Nanobody variants against a bacterial high-potential iron-sulfur protein

Target, high-potential iron-sulfur protein: MTKHTADTNRRRFIKLTVTGLAAAPLANAMFSGSAEAADMVSESEPTAVALKYKMDATKAPERKDKSAFCNNCSLYTGKPGDANGPCTVFGGKLVSSKGWCASWVKKA

Starting nanobody, numbered sequentially along the chain: QLQLVESGGGLVQAGGSMRLSCAASGTYSIIYNGWHRQAPGKQRELVAKIVFGKTEYDDSVKGRFTISRDNTKNTVYLQMNSLKVEDTAVYYCAAIFFYGDAEEYWGQGTQVTVSS

Modelled complex:
């Protein structure tokens, strides 16, 4: 493989170093670029369905507290300004910071 | 197979206290425990939940009810103090466990009757 082909693209492409994919057990996910990039929680996976998780909290019909979001949940471990962050109930997989699920508990 | 067994219900006078217990017979790690209640003619409503030691309560019971969990016994409790006639309902334990099939499980319910 020529270096320059990869070059036009190792860096750019990956901005794409992020062409790594999540693996079993944890492949790089394209979107993160780390070797152990956490996957985003899908609204359709079994735990998300059981917890009624929505990436957009305004779409969660079971949500009573309109101020409840992942970013103000005790179980969210991401940074305040991030669009996504890890959540304990999803084993450290990423949830939308503006999402919600039935396990929401107010951050102390 | 996971079974949830509720106990501790019964008759109590207003102002009194009662503790409900919900023991899980399986060995799965439980993500979520909740107590729900259904009063006559009303819809079932969430009363309290506990997730990894963090708790939330319905406004109608806040300050009077306490949910807690003993992980070594795989049991969740609902301590109910300052009971009111309006707390009369069938109380249901719910659980969602982590890993494999993330399903919501329910107990059969235990009647709590608060007399004035």
């Amino acid at each position: 493989m020529t270096k320059h082909t990869a070059d036009t693209n190792r860096r750019r492409f990956i901005k794409l170093t992020v062409t790594g994919l999540a693996a079993a057990p944890l492949a790089n996910a394209m979107f993160s670029g780390s070797a152990e990039a956490a996957d985003m929680v899908s609204e359709s996976e079994p735990t998300a369905v059981a917890l009624k998780y929505k990436m957009d909290a305004t779409k969660a019909p079971e949500r009573k507290d309109k101020s409840a979001f992942c970013n103000n949940c005790s179980l969210y471990t991401g940074k305040p300004g991030d669009a996504n962050g890890p959540c304990t109930v999803f084993g450290g997989k990423l949830v939308s910071s503006k999402g919600w699920c039935a396990s929401w508990v107010k951050k102390a | 197979q996971l079974q949830l067994v509720e106990s501790g219900g019964g008759l109590v006078q207003a102002g009194g206290s009662m503790r409900l217990s919900c023991a899980a017979s399986g060995t799965y790690s439980i993500i979520y425990n909740g107590w729900h209640r259904q009063a006559p003619g009303k819809q079932r409503e969430l009363v309290a939940k506990i997730v990894f030691g963090k708790t939330e309560y319905d406004d109608s019971v806040k300050g009077r009810f306490t949910i807690s969990r003993d992980n070594t016994k795989n049991t969740v409790y609902l301590q109910m103090n300052s009971l009111k006639v309006e707390d009369t309902a069938v109380y249901y334990c719910a659980a969602i466990f982590f890993y494999g099939d993330a399903e919501e499980y329910w107990g059969q319910g235990t009647q709590v009757t608060v007399s004035s």

All structures and binding effects below came from computation rather than measurement.

1. The first variant changed binder Val51 to Ile in CDR2, where the valine rested against target Leu75 and Ser103. Predicted binding to the target was lower, so the starting sequence remained the working design. The variant could not be placed reliably on the target. Isoleucine is only one carbon larger, which suggests that this spot had little room to spare.

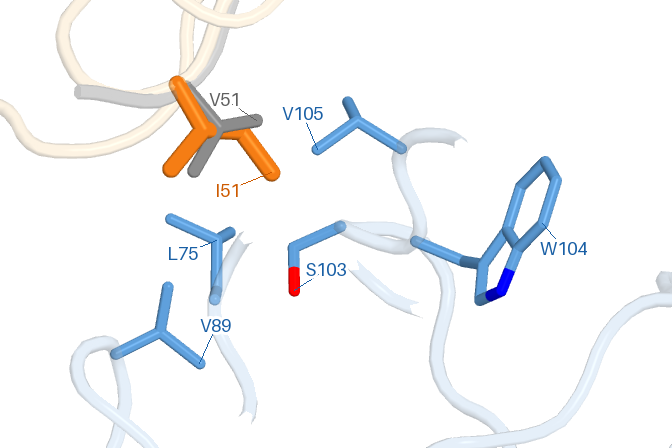
Binder Val51 to Ile, overlaid on the earlier pose, with the old side chain gray, the new one orange and target residues, including Leu75 and Ser103, blue. These views use one predicted model apiece and draw its polar contacts as dashes; a bond that most other predictions lack is treated as absent in the text.

2. Binder Ile31 to Leu, at a CDR1 residue touching target Val89, was combined with Val51 to Ile. With both substitutions, the modelled complex seemed more loosely bound. No dependable binding geometry emerged. Ile51 had already been unfavorable alone, so this said little about Leu31, except that it did not rescue the variant.

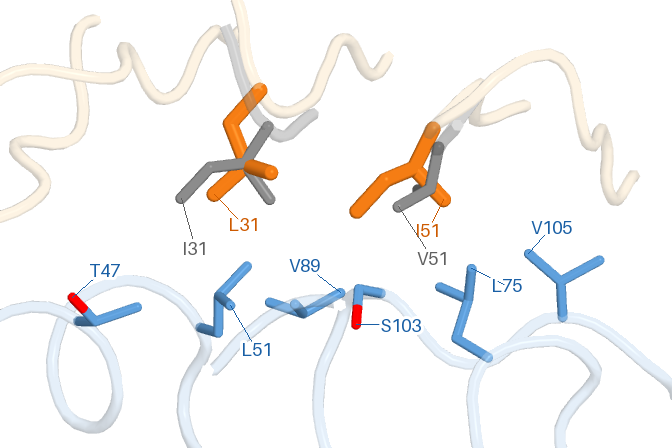
Binder Ile31 to Leu and Val51 to Ile, with target residues including Leu51, Leu75, Val89 and Ser103.

3. Binder Lys54 to Leu in CDR2 came with Ile96 to His in CDR3. The lysine lay against target Ser74 and Val105, and the isoleucine against Ala50 and Leu51 on a target helix. Predicted binding weakened, and the binder's placement was uncertain. A polar histidine may have suited that nonpolar helix face poorly, but neither substitution was tested alone.

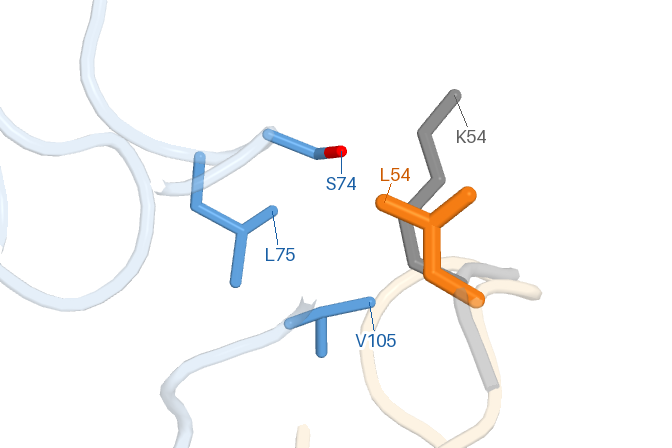
Binder Lys54 to Leu, with target Ser74, Leu75 and Val105.

4. Binder Thr55 to Tyr altered a CDR2 residue that only grazed target Val105. Computed binding was far lower, with no trustworthy pose to inspect. Such a marginal contact did not explain the loss, although trading a small, beta-branched residue for a large ring might have disturbed the surrounding CDR2 structure.

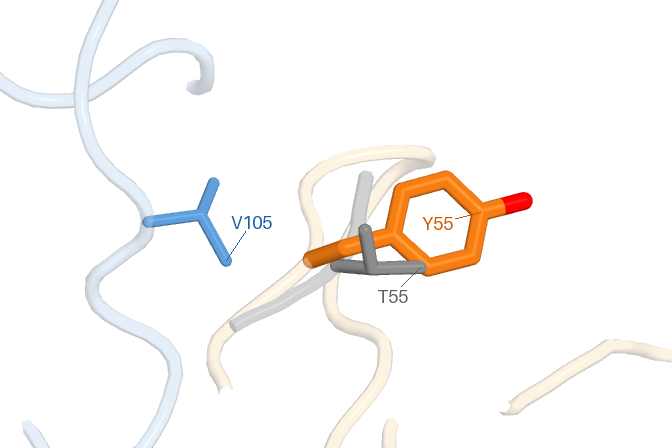
Binder Thr55 to Tyr, overlaid on the earlier pose, with target Val105.

5. Binder Lys54 to Tyr replaced the side chain lying along target Ser74 and Val105. The modelled complex seemed about as tightly bound, and the substitution was not kept. Tyrosine preserved both contacts and also reached target Leu75. Apparently the positive charge was dispensable, and the added packing brought no net benefit.

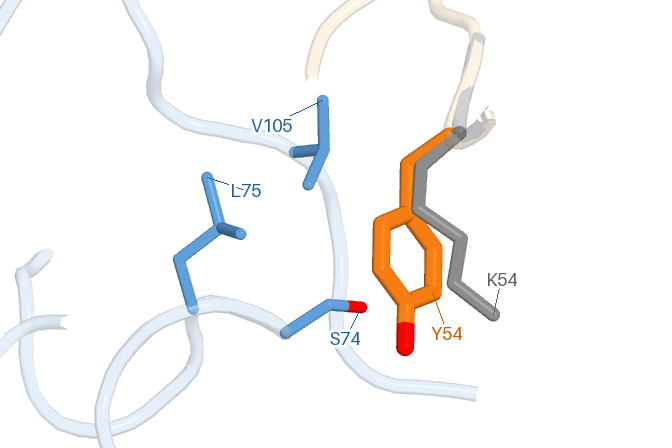
Binder Lys54 to Tyr, with target Ser74, Leu75 and Val105 and the earlier binder overlaid on the new pose.

6. Binder Phe98 to Trp enlarged a CDR3 ring that brushed target Thr47 and Val89. Predicted binding held steady, so phenylalanine stayed. The tryptophan made only a glancing contact with target Thr47. Neither ring was well seated, which may be why its size mattered little.

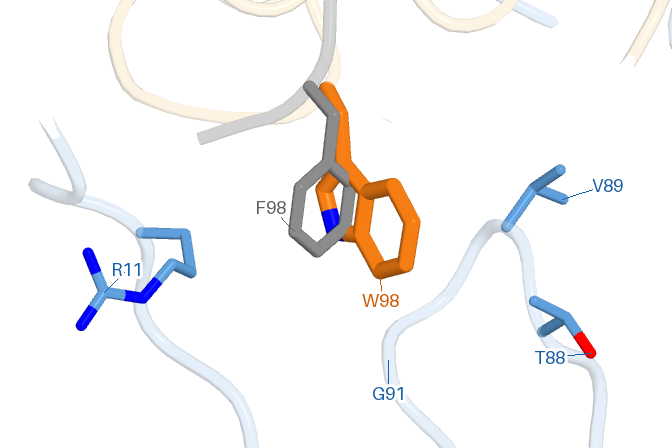
Binder Phe98 to Trp in the new pose, with target Arg11, Thr88, Val89 and Gly91.

7. Binder Tyr28 to Ser in CDR1 was paired with Phe97 to Thr in CDR3. Neither aromatic residue had a persistent target contact. Predicted binding was higher, and both substitutions entered the working design. The new residues made no lasting contact either, and binder Ile31 lost its packing against target Val89. The contacts did not explain the gain; smaller polar side chains may have let the loops settle differently.

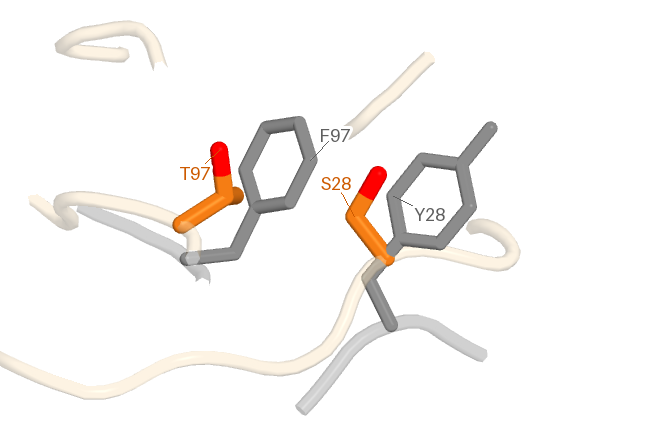
Binder Tyr28 to Ser and Phe97 to Thr in the new pose, with no target residue near enough to draw.

8. Binder Tyr32 to Trp in CDR1 accompanied Phe52 to Tyr in CDR2. Tyr32 touched target Ala102 and Ser103, while Phe52 covered target Leu75, Thr88 and Val89. The modelled complex seemed more loosely bound, and the pair was dropped. Trp32 packed against target Leu51 and Ser103 and hydrogen-bonded to the target's Ala102 backbone. Tyr52 kept the same partners, and binder Glu45 gained a salt bridge to target Lys64. These contacts did not account for the loss, though fitting a larger ring or burying a hydroxyl could have carried a cost.

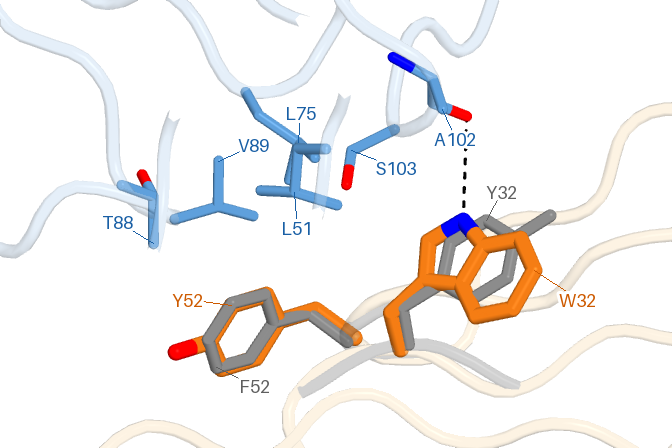
Binder Tyr32 to Trp and Phe52 to Tyr, with target Leu51, Leu75, Thr88, Val89, Ala102 and Ser103.

9. Binder Lys54 to Phe, beside target Ser74 and Val105, was tried with Tyr99 to Gln, at a CDR3 position lacking a stable contact. Computed binding held steady, and neither was retained. Phe54 added target Leu75 to its partners, as tyrosine had, while Gln99 just skimmed target Thr47. Unless the two effects cancelled, an aromatic ring at position 54 again offered little.

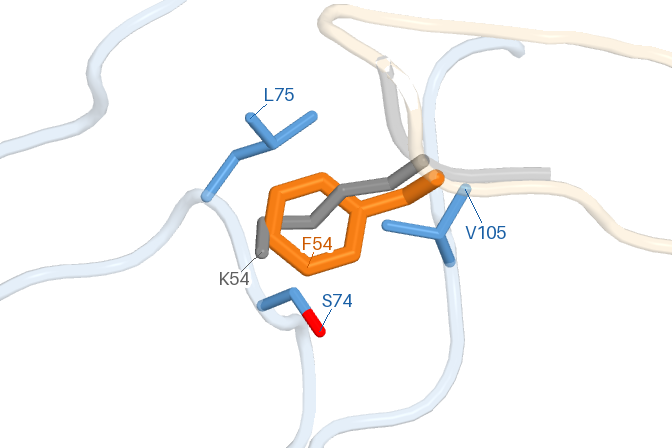
Binder Lys54 to Phe, with target Ser74, Leu75 and Val105.

10. Binder Gly100 to Glu put an acidic side chain at a CDR3 position with no regular target partner. Predicted binding was higher, and Glu100 joined the working design. It formed no persistent contact itself, although binder Lys54 now reached target Leu75. Longer-range attraction to the target's basic residues or a less flexible loop might have helped, but the contacts established neither.

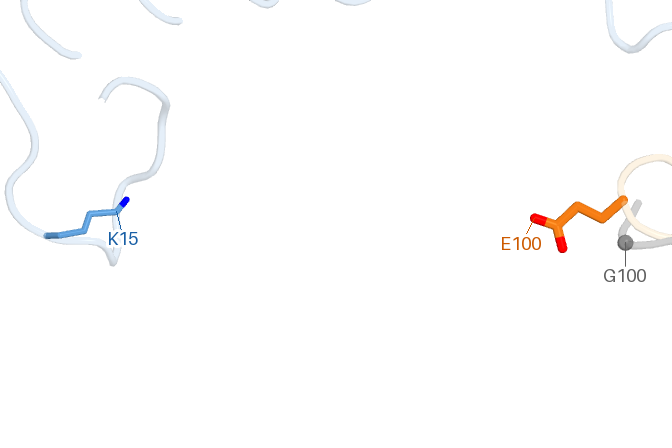
Binder Gly100 to Glu, with target Lys15.

11. Binder Tyr99 to Gly removed a CDR3 ring that by now leaned on target Gly91. The modelled complex seemed far more tightly bound, and the substitution was carried forward. Gly99 made a backbone hydrogen bond to target Thr47, and neighboring binder Phe98 settled against target Thr47 and Phe90. Binder Lys54 lost touch with target Leu75. Glycine's small size and backbone freedom probably let CDR3 seat a ring that it already carried.

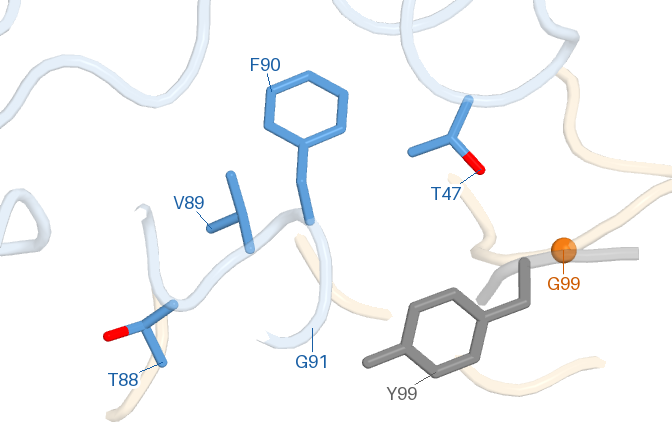
Binder Tyr99 to Gly, with target Thr47, Thr88, Val89, Phe90 and Gly91.

12. Binder Phe52 to Asn exchanged the CDR2 ring over target Leu75, Thr88 and Val89 for a small amide. Predicted binding held steady, and the working design kept phenylalanine. Asparagine touched only target Leu75, so the ring's other contacts apparently contributed less than the structure suggested.

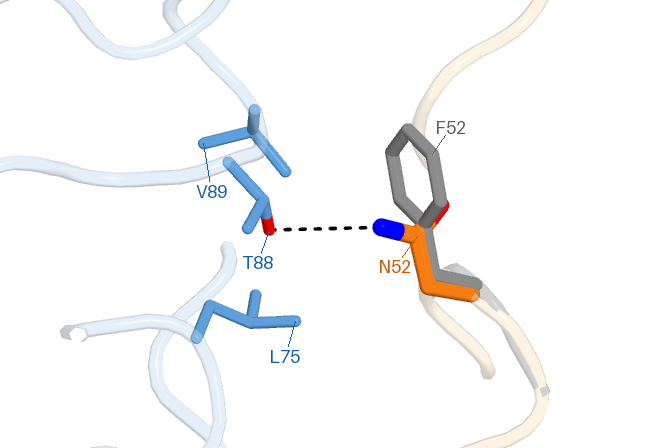
Binder Phe52 to Asn, with target Leu75, Thr88 and Val89.

13. Binder Ile31 to Ser in CDR1 came with Glu56 to Tyr in CDR2. Ile31 now sat against target Leu51, while Glu56 touched target Val105 and hydrogen-bonded to the target's Lys106 backbone. Computed binding was lower, and neither was kept. Ser31 had no stable contact, and Tyr56 lay against target Trp104 and Val105 without the hydrogen bond. Binder Phe98 traded target Phe90 for Leu51 and Val89, while binder Tyr32 and Ile96 lost target Ala102 and Ala50, respectively. Either substitution could have driven this rearrangement.

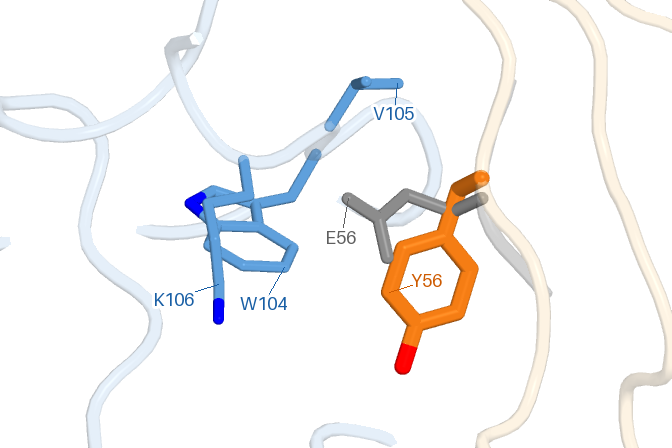
Binder Glu56 to Tyr, with target Trp104, Val105 and Lys106.

14. Binder Lys49 to Arg in CDR2 was combined with Ile96 to Phe in CDR3. The lysine hydrogen-bonded to the backbone of target Ala102 and Trp104, and the isoleucine met target Ala50 and Leu51. The modelled complex seemed far more loosely bound, so both were discarded. No reliable pose was found. Arginine's broad, flat tip may not have fitted where lysine's compact amine bridged two carbonyls, or phenylalanine may have crowded the helix.

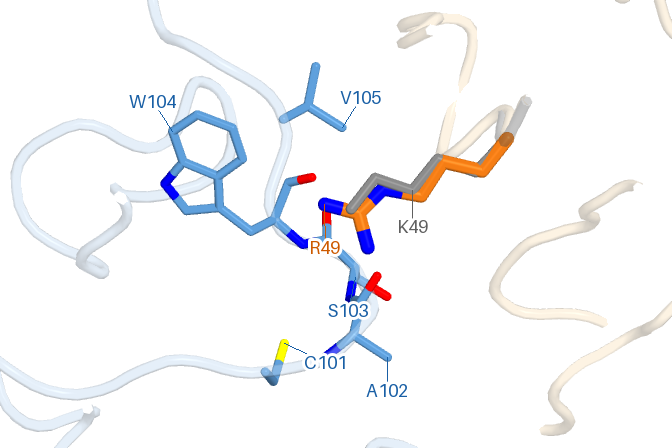
Binder Lys49 to Arg, overlaid on the earlier pose, with target Cys101 through Val105.

15. Binder Phe98 to Val and Glu104 to Ile both fell in CDR3. Phe98 rested on target Thr47 and Phe90, and Glu104 formed a salt bridge with target Lys52. Predicted binding weakened sharply, leaving the working design unchanged. The new contacts could not be assigned with confidence. Valine has less reach than phenylalanine and isoleucine cannot pair with a charge, so either or both could have been responsible.

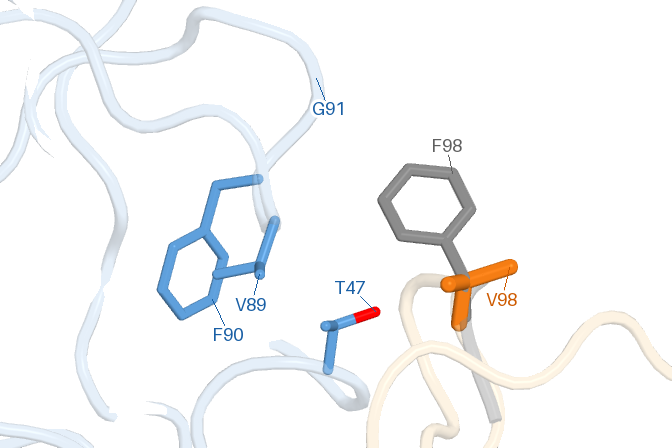
Binder Phe98 to Val, overlaid on the earlier pose, with target Thr47, Val89, Phe90 and Gly91.

16. Binder Lys54 to Met, at a residue now touching only target Val105, accompanied Ile96 to Trp, opposite target Ala50 and Leu51. Computed binding was far lower, and the pair was set aside. Its pose was unresolved. Position 54 had tolerated aromatic rings, whereas every variant replacing Ile96 had lost ground. Crowding by tryptophan was therefore the likelier cause, though position 96 was never changed alone.

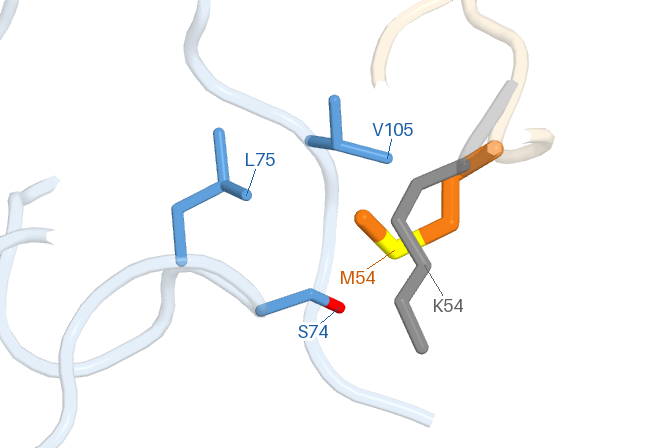
Binder Lys54 to Met, with target Ser74, Leu75 and Val105.

17. Binder Asp58 to Leu in CDR2 was paired with Gly99 to Tyr in CDR3. The aspartate formed a salt bridge with target Lys64, and the glycine backbone bonded to target Thr47. The modelled complex seemed much more loosely bound, and neither was adopted. Leu58 had no lasting contact. Tyr99 kept the backbone hydrogen bond, but binder Phe98 came away from target Thr47 and Phe90. This suggested that glycine's value lay more in positioning Phe98 than in that bond.

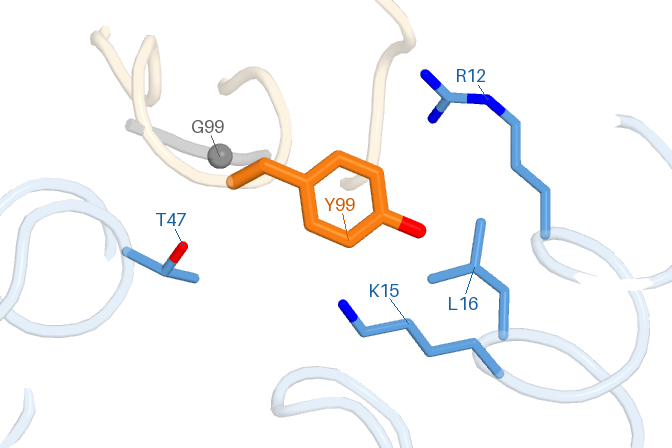
Binder Gly99 to Tyr in the new pose, with target Arg12, Lys15, Leu16 and Thr47.

18. Binder Asp58 to Gln put a neutral amide in place of the acid paired with target Lys64. Predicted binding held steady, and aspartate stayed. Glutamine made no persistent contact, so the salt bridge appeared dispensable. That pointed toward Tyr99 as the main problem in the previous variant, without excluding a penalty specific to leucine.

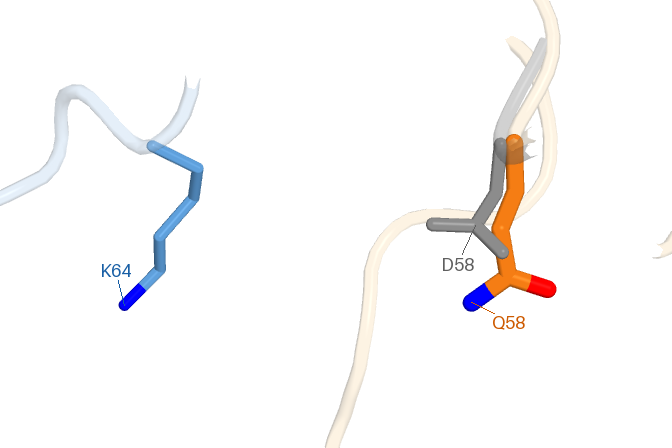
Binder Asp58 to Gln, with target Lys64.

The best design overall was variant 11, which carried Tyr28 to Ser, Phe97 to Thr, Tyr99 to Gly and Gly100 to Glu. Its predicted binding was far better than that of the starting nanobody, and its interface was modelled with confidence.

Final sequence: QLQLVESGGGLVQAGGSMRLSCAASGTSSIIYNGWHRQAPGKQRELVAKIVFGKTEYDDSVKGRFTISRDNTKNTVYLQMNSLKVEDTAVYYCAAITFGEDAEEYWGQGTQVTVSS

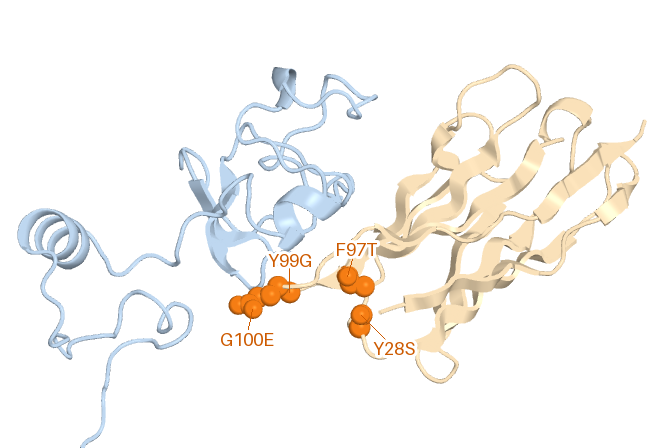
The whole final complex, with the target pale blue, the binder pale orange and side chains that differ from the start as orange spheres.

Against the target's Ala102 to Lys106 loop, the predictions favored backbone hydrogen bonds backed by compact packing. Binder Lys49 and Glu56 supplied the bonds, while Tyr32 and Val51 supplied the packing. Against the target helix, they favored small or aliphatic side chains, with binder Ile31 and Ile96 on target Leu51 and binder Ala102 on target Pro46 and Thr47. Nearby, the acidic binder Glu104 paired with target Lys52. Much of this rested on contacts and paired substitutions, so individual contributions remained uncertain.

The clearest preference was for glycine at binder position 99, next to an aromatic Phe98 seated on target Thr47 and Phe90. Glu100 and the Ser28 and Thr97 pair were also favored, despite lacking steady contacts. Binder positions 52, 54 and 58 accepted some quite different side chains without gain. The predictions argued against extra bulk at positions 51, 55 and 99, and probably against rings at 96. They favored a CDR3 free to fit the target over larger side chains that merely touched more of it.